Q: The target is thioredoxin from Pandoraea: MNNVTAIQNHKHFEACLSEFSTLQVAYFYTPWSKSCQLFAQEFVNVTNKFADSVQFLKIDIERCEDTARAHRICCTPTFVFYVQNQKVAEFSEPNGEALTELIELHKSG

The starting antibody Fv, numbered sequentially along its heavy (H:) and light (L:) chains, is: VH: QVQLQQWGAGLLKPSETLSLTCGVYGESIKGYLWSWVRQPPGKRLEWIGEIFYVGITNYHPSLKSRVTISLDMSKNQFSLNLTSVTAADTAVYFCAREEKGLFRRYAPWGQGTLVTVSS VL: DIQMTQSPSFVSASVGDRVTITCRASQGINNLLAWYQQKPGKAPKLVIYAASTLQSGVPSRFSGSGSGTEFTLTISSLQPEDFATYYCQHNGLQLSFGQGTKLEIK

Modelled complex:
């Protein structure tokens, strides 16, 4: 089951946030950054772990500059947690274990 | 049943550092978000900041330059340091645990510590 | 930042009365709102979260309602132990509290 949505533009991002009642995690990244490249497999592992309970939104900050600007993204990777279209947490570290544990704190059940 | 007990000095002079500790009993500090909140006399509660047990912190922007929240995993405790205090920092200080789940909320809370900054 | 404003600031009521307290958010917050009870010299105690979900161990005479920008806490039949100050709280990324409503015995 695909629980990762690649965001195409800011309008798409806003539409995705309005559709879900579960925890959503927005992953802001740059494809050419070494930290993001090294984290890429770890991110896939995290998304697989939460395939049934969490929706992930994947935002390439160079393709979606308006979304990145709206979040004041200053470094990548950055994760922003949403519940009902409200930010509830954010975390800027390429650390899959820390990401996993913060998701466990915030997700339903 | 988890309980939070807090301690630290309650009377400070201006420019000193406020230092409070919260002990967590009946449960491990792991897996939870831990917060400090203060209440100036007769005024509303003010969130100071939080720490996730892996070391991630978030602080209120107005206090960020003066506040440090830290953990001691071996003692199952977390602490608050607030530097360069003034009379405006006089308040009852509370520690609190964030419950797990979609909706952020605090239970339980520590008993509170009145900190007075004299002139 | 989202500002929380409560009304009234002060309620004088008798045991057995029905009391309603209002909280207003400066922007829409869906149901990300909690209510706390605080007695003098004590820590706050969680009453309601997610706007309307009763915390475990809280008497059923407490109820919460609302969404968006307007929220209420209702006590259906006031008991002596309910005289306290009540705070609403928005619980997004940065947590913000209302100024409180003091409920006193008439």
């Amino acid at each position: 089951m695909n629980n990762v949505t690649a965001i195409q533009n800011h309008k798409h991002f806003e539409a995705c946030l309005s559709e879900f009642s579960t925890l959503q995690v927005a992953y802001f990244y740059t494809p050419w950054s070494k930290s993001c490249q090294l984290f890429a497999q770890e991110f896939v592992n995290v998304t697989n772990k939460f395939a049934d309970s969490v929706q992930f939104l994947k935002i390439d900050i160079e393709r979606c500059e308006d979304t990145a600007r709206a979040h004041r993204i200053c470094c990548t990777p950055t994760f922003v947690f949403y519940v009902q279209n409200q930010k509830v947490a954010e975390f800027s570290e390429p650390n899959g274990e820390a990401l996993t544990e913060l998701i466990e704190l915030h997700k339903s059940g | 049943q988890v309980q939070l007990q807090q301690w630290g000095a309650g009377l400070l002079k201006p420019s000193e550092t406020l230092s409070l500790t919260c002990g967590v009993y009946g449960e491990s500090i792991k897996g939870y978000l831990w917060s400090w909140v203060r209440q100036p006399p007769g005024k509303r509660l003010e969130w100071i900041g939080e720490i996730f047990y892996v070391g991630i912190t978030n602080y209120h922007p107005s206090l960020k330059s003066r506040v440090t929240i830290s953990l001691d995993m071996s003692k199952n405790q977390f602490s608050l340091n607030l530097t360069s205090v003034t009379a405006a920092d006089t308040a009852v200080y509370f520690c609190a645990r964030e419950e797990k789940g979609l909706f952020r909320r605090y239970a339980p809370w520590g008993q509170g510590t009145l900190v007075t900054v004299s002139s | 930042d989202i500002q929380m404003t409560q009304s009234p600031s002060f309620v004088s009521a008798s045991v057995g009365d029905r009391v309603t307290i209002t909280c207003r958010a400066s922007q829409g917050i869906n149901n990300l709102l909690a209510w706390y009870q605080q007695k003098p010299g004590k820590a706050p105690k969680l009453v309601i979260y997610a706007a309307s979900t009763l915390q475990s161990g809280v008497p059923s005479r407490f109820s919460g309602s609302g969404s968006g920008t307007e929220f209420t806490l209702t006590i259906s039949s006031l008991q002596p132990e309910d005289f306290a100050t009540y705070y609403c709280q928005h619980n997004g990324l940065q947590l913000s509290f209302g100024q409180g409503t003091k409920l006193e015995i008439k």

A: All structures and binding effects here are predictions, with no binder made or tested.

Q: Is binding lost with H:V54L and H:F103L?

A: Yes, predicted binding declines sharply. In CDR-H2, H:Leu54 extends valine's contact with target Ala98 to Glu97 and Glu101. In CDR-H3, however, H:Leu103 loses phenylalanine's faint touch on target Val83 and Gln84, and H:Leu102 leaves target Leu23. The ring may support that loop, though either change could be responsible.

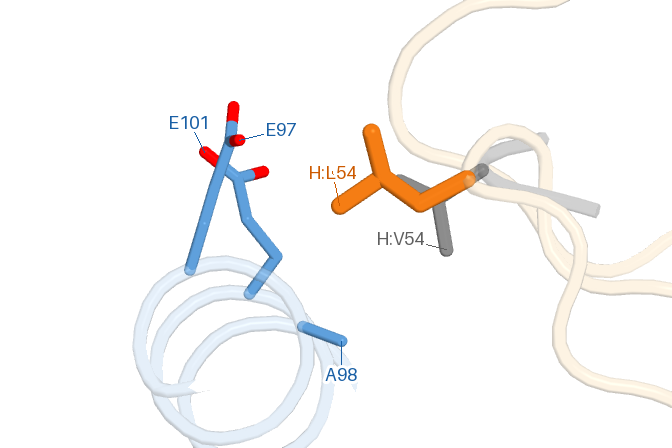
H:V54L is shown with the old side chain gray, the new one orange, and target Glu97, Ala98 and Glu101 blue. Each close-up shows one of several predicted models, with close polar atoms joined by dashes; the text goes by what most predictions agree on, which may be fewer bonds.

Q: Would H:W34Y be a step backward for this binder?

A: No, a predicted step forward, and it becomes the working design. Neither ring at this CDR-H1 position steadily touches the target, and L:Asn31 loses a hydrogen bond to target Gln84, so the contacts don't explain the gain.

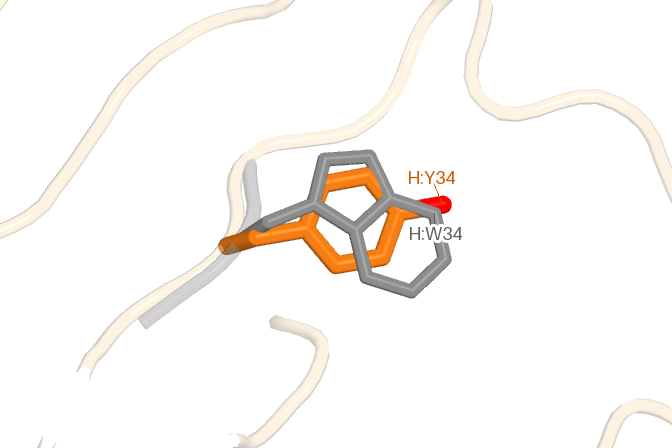
H:W34Y is shown with no target residue close enough to draw.

Q: What's the likely effect of H:K30R with L:N91G?

A: Likely a gain in binding, and both are kept. H:Arg30 in CDR-H1 makes no steady contact and L:Gly91 in CDR-L3 only grazes target Val88, like their predecessors. The L:Asn31 backbone gains a hydrogen bond to target Gln84, while H:Arg104 loses its packing against target His106. Neither change can be credited alone.

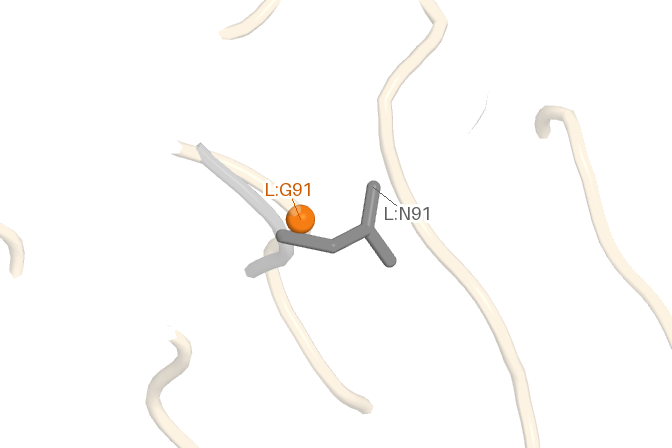
L:N91G is shown with no target residue in range.

Q: Does the H:L33V variant hold on to the target more tightly?

A: Seemingly not; its predicted grip loosens greatly. H:Leu33 in CDR-H1 rests against Leu105 on a target helix, and with valine no reliable binding arrangement emerges. The shorter side chain probably cannot reach that hydrophobic partner.

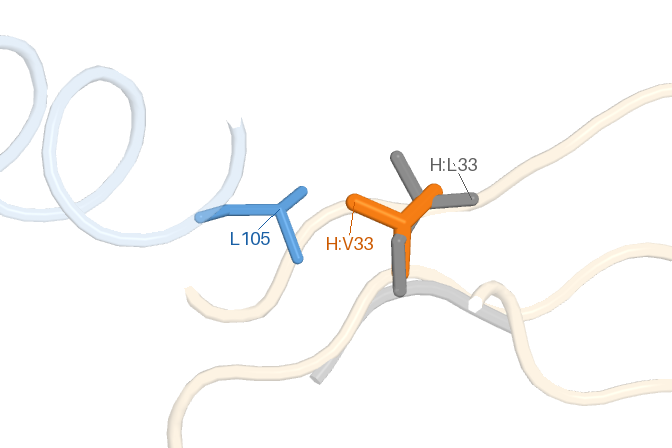
H:L33V is overlaid on the earlier pose beside target Leu105.

Q: If the working design acquires L:N31K and L:L93F, which direction would binding move?

A: Upward, the predictions suggest, and both carry forward. In CDR-L3, L:Phe93 keeps leucine's backbone hydrogen bond with target Lys87 and extends its packing from Lys87 and Ala89 to Val88 and Glu90. In CDR-L1, L:Lys31 retains the backbone bond to target Gln84, which H:Phe103 now leans against. The broad ring may cover the target strand better, though its effect isn't isolated.

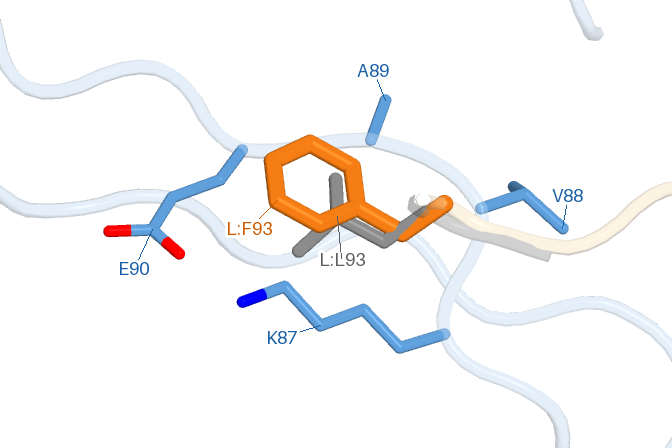
L:L93F is shown with target Lys87, Val88, Ala89 and Glu90.

Q: Is binding lost with H:F52Y and H:I56E?

A: Yes, computed binding declines steeply, leaving no dependable complex. In CDR-H2, H:Phe52 lies against target Glu101, Leu102 and Leu105, and H:Ile56 against target Phe91. Burying a hydroxyl and a charge in this largely hydrophobic patch is probably costly.

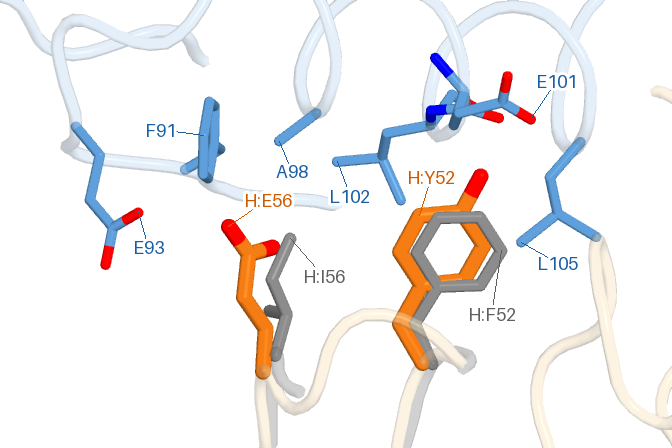
H:F52Y and H:I56E are overlaid on the earlier pose near target Phe91, Glu101, Leu102 and Leu105.

Q: Would H:G31A with L:G28D be a step backward?

A: Yes, predicted binding worsens greatly, and the binder's placement becomes uncertain. H:Gly31 in CDR-H1 skims target Leu105, while the backbone of L:Gly28 in CDR-L1 hydrogen-bonds to target Gln86. Either loop may need glycine's conformational freedom.

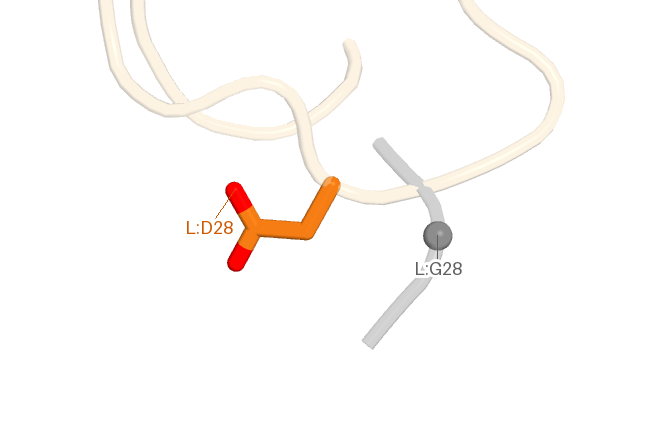
L:G28D is shown with no target residue near enough to draw.

Q: What's the likely effect of H:F52V?

A: Likely a large loss in binding, with no convincing fit modelled. Valine is hydrophobic but probably too small to span target Glu101, Leu102 and Leu105 as the phenylalanine ring does.

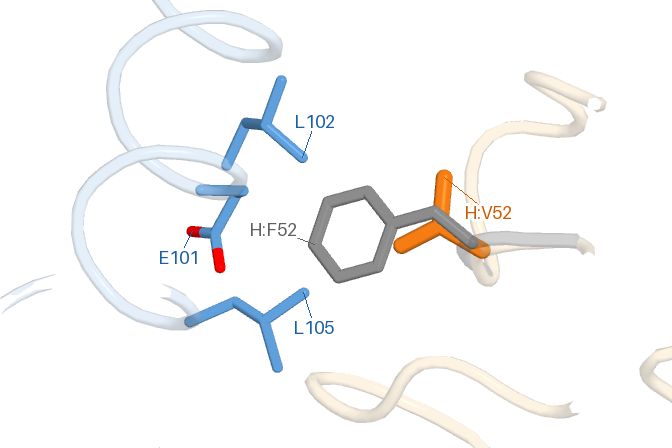
H:F52V is overlaid on the earlier pose beside target Glu101, Leu102 and Leu105.

Q: Does the variant with H:F103K and L:F93Y hold on more tightly?

A: Seemingly not; its modelled grip loosens greatly. L:Tyr93 preserves phenylalanine's contacts, but H:Lys103 and L:Leu32 come off target Gln84, and H:Leu102 loses target Leu23 and its backbone bond with His106. New contacts, including a salt bridge from H:Arg30 to target Glu101, don't compensate. As in the first round, replacing H:Phe103 may unsettle CDR-H3.

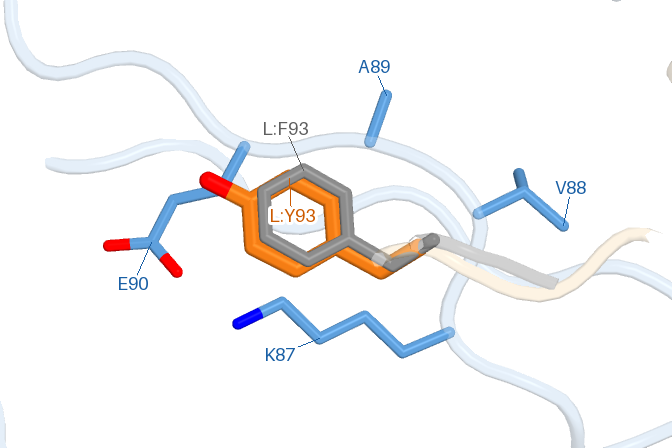
L:F93Y is shown with target Lys87, Val88, Ala89 and Glu90.

Q: If the working design acquires H:Y53P and L:G91H, which way would binding move?

A: Far downward, most likely, with no trustworthy complex predicted. In CDR-H2, H:Tyr53 packs against target Glu101 and hydrogen-bonds to it. Proline removes that side chain and may distort the loop, while histidine may crowd the spot where L:Gly91 grazes target Val88.

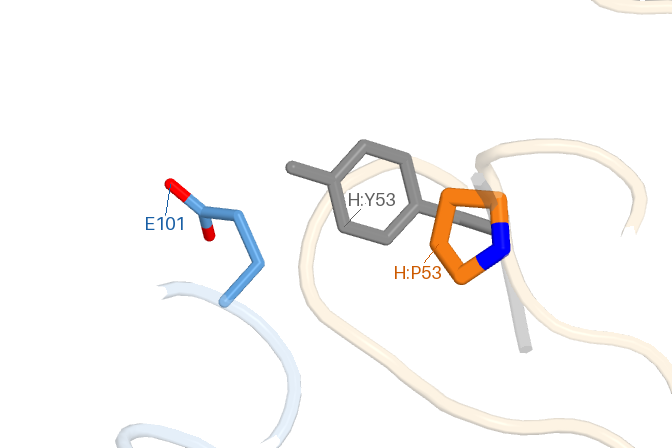
H:Y53P is overlaid on the earlier pose beside target Glu101.

Q: Is binding lost with H:G101S and L:G91D?

A: Yes, predicted binding falls sharply, and no clear arrangement remains. H:Gly101 in CDR-H3 bonds backbone to backbone with target Leu105, a close approach serine may hinder. Aspartate also brings charge near hydrophobic target Val88, so either change could hurt.

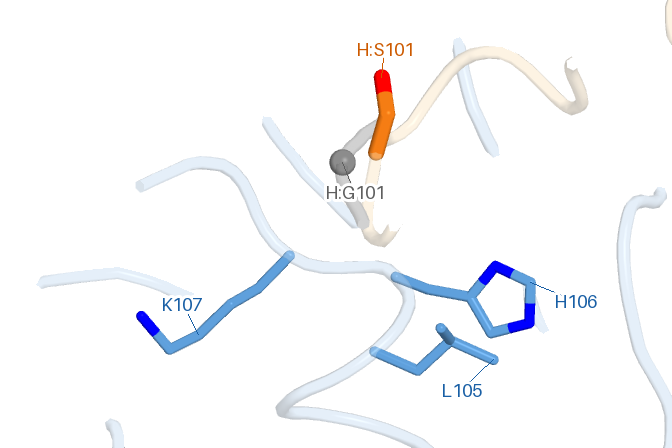
H:G101S is overlaid on the earlier pose near target Leu105, His106 and Lys107.

Q: Would H:Y53S with H:V54F be a step backward?

A: No, more like standing still in the predictions, and neither is kept. H:Ser53 gives up tyrosine's hydrogen bond and packing with target Glu101. H:Phe54 covers target Glu97, Ala98 and Glu101, where valine made little contact, and H:Arg30 forms salt bridges with both glutamates. Gains and losses plausibly cancel.

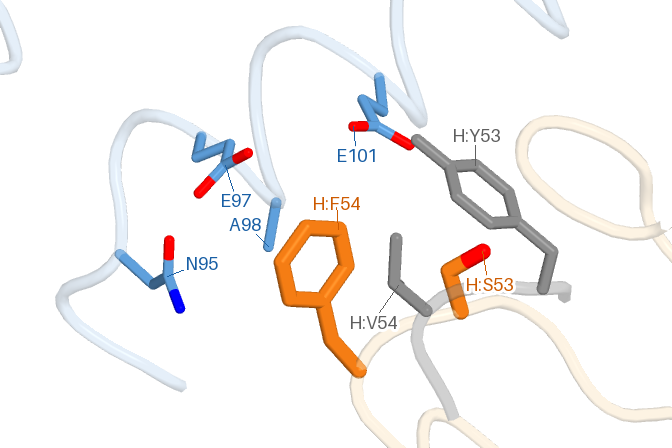
H:Y53S and H:V54F are shown with target Asn95, Glu97, Ala98 and Glu101.

Q: What's the likely effect of L:L32V with L:F93R?

A: Likely a large loss in binding, with no reliable placement computed. L:Leu32 in CDR-L1 sits against target Gln84 and Gln86, which valine may not reach. Arginine replaces the ring covering target Lys87 through Glu90 and could be repelled by that lysine.

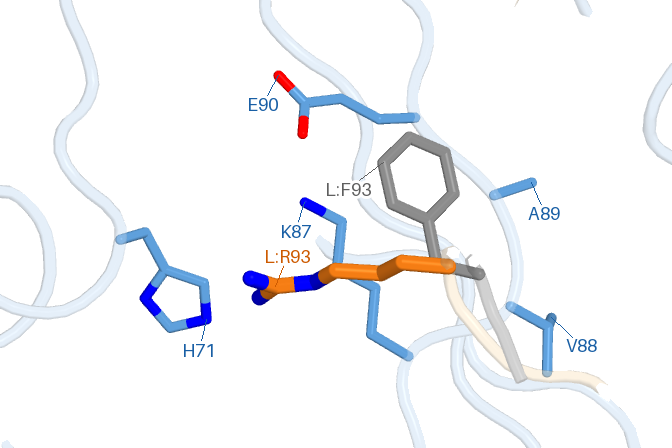
L:F93R is overlaid on the earlier pose near target His71 and Lys87 through Glu90.

Q: Does the H:L33A variant hold on more tightly?

A: Seemingly not; its predicted grip is far looser and its position uncertain. Alanine offers even less reach toward target Leu105 than valine, reinforcing the inference that leucine's length matters.

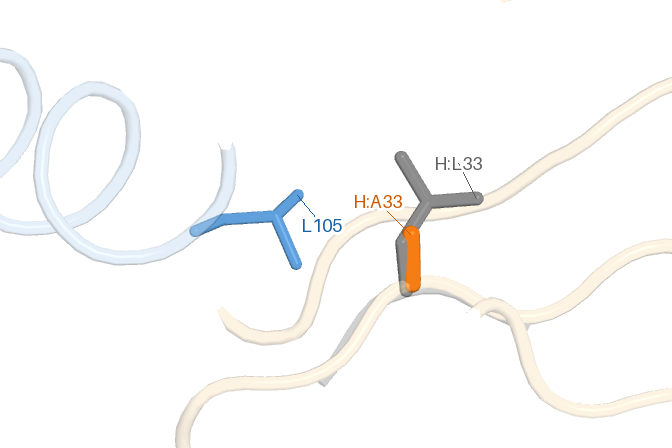
H:L33A is overlaid on the earlier pose beside target Leu105.

Q: If the working design acquires H:F52Y and H:R104Q, where would binding move?

A: Far downward, most likely, with no credible fit modelled. H:Arg104 in CDR-H3 only brushes target Val88 and His106, whereas H:Phe52 nestles against the target helix. Both tyrosine variants fare badly, casting suspicion on the hydroxyl, although neither isolates it.

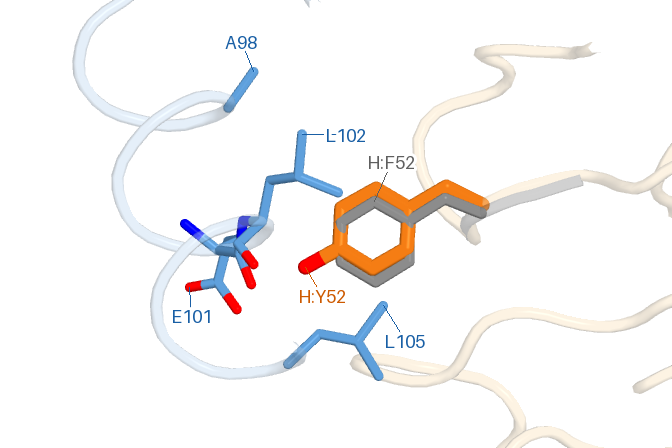
H:F52Y is overlaid on the earlier pose near target Ala98, Glu101, Leu102 and Leu105.

Q: Is binding lost with L:G91R?

A: Yes, predicted binding declines. Like glycine, arginine hardly meets target Val88, while H:Arg104 gains a hydrogen bond to that residue's backbone and packing against target His106. These added contacts don't explain the loss.

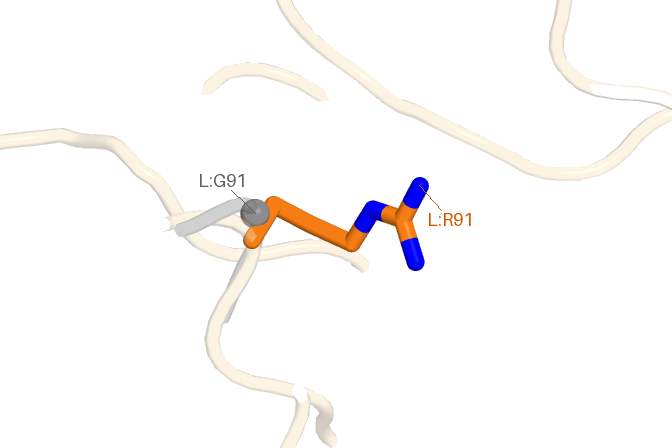
L:G91R is shown with no target residue in range.

Q: Would H:Y53Q with L:G28S be a step backward?

A: Yes, computed binding worsens greatly, with no dependable complex. The changes put at risk the hydrogen bonds from H:Tyr53 to target Glu101 and from the L:Gly28 backbone to target Gln86. Both replacements of that glycine accompany large losses, but each comes with another change.

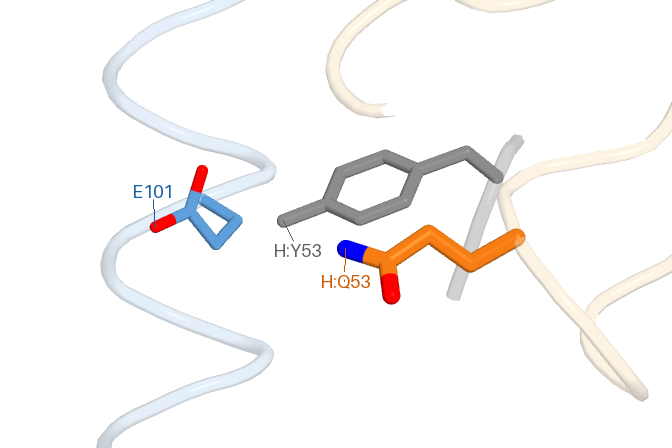
H:Y53Q is overlaid on the earlier pose beside target Glu101.

Q: What's the likely effect of H:E98Q?

A: Likely no real change in predicted binding, so it isn't kept. In CDR-H3, H:Glu98 grazes target His106; glutamine grazes Leu105 too, and L:Ile29 gains contact with target Gln86. The charge seems dispensable.

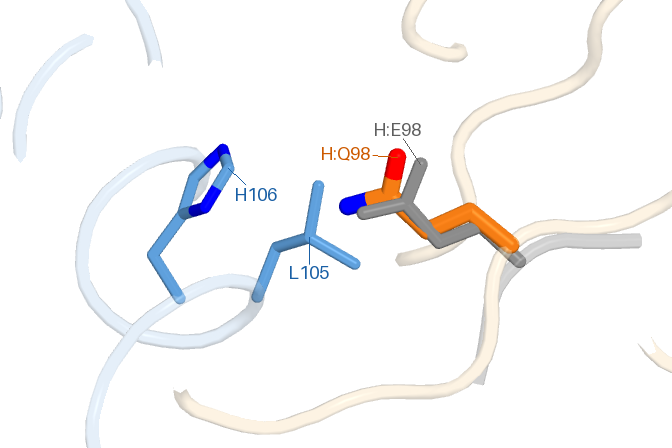
H:E98Q is shown with target Leu105 and His106.

Q: Which design comes out best overall?

A: The working design carrying H:K30R, H:W34Y, L:N31K, L:N91G and L:L93F, which has a confidently modelled interface and is predicted to bind far better than the start: VH: QVQLQQWGAGLLKPSETLSLTCGVYGESIRGYLYSWVRQPPGKRLEWIGEIFYVGITNYHPSLKSRVTISLDMSKNQFSLNLTSVTAADTAVYFCAREEKGLFRRYAPWGQGTLVTVSS VL: DIQMTQSPSFVSASVGDRVTITCRASQGINKLLAWYQQKPGKAPKLVIYAASTLQSGVPSRFSGSGSGTEFTLTISSLQPEDFATYYCQHGGFQLSFGQGTKLEIK

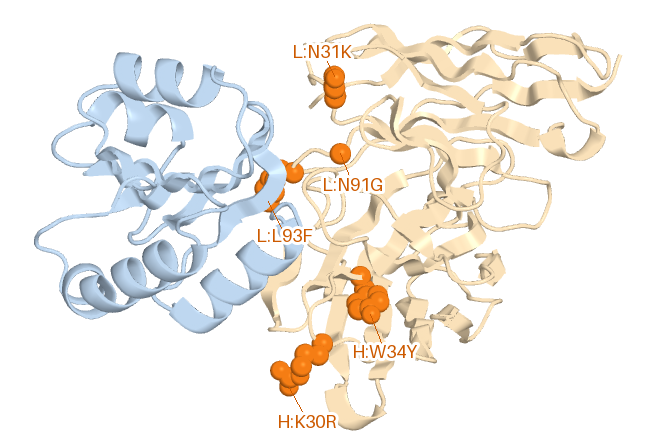
The final complex shows the target pale blue, the binder pale orange, and side chains that differ from the start as orange spheres.

Q: What does this target want from a binder?

A: The predictions favor substantial hydrophobic side chains against its helix: H:Leu33 on target Leu105, and H:Phe52 across Glu101, Leu102 and Leu105. Beside them, H:Ile56 meets target Phe91 and H:Tyr53 bonds to target Glu101, though H:Ser53 paired with H:Phe54 does about as well. H:Gly101 and H:Leu102 supply backbone bonds to target Leu105 and His106, apparently supported by aromatic H:Phe103.

Along the target's strand and adjoining loop, they favor aromatic L:Phe93 over Lys87 through Glu90, L:Leu32 against Gln84 and Gln86, and CDR-L1 hydrogen bonds to those glutamines. H:Tyr34 and small L:Gly91 are also preferred, despite little or no direct contact.

They argue against shortening H:Leu33 or H:Phe52 and against putting arginine in place of L:Gly91. Less certainly, because those changes come in pairs, they disfavor adding polarity at H:Phe52, H:Ile56 or L:Phe93, and replacing H:Phe103 or the interface glycines.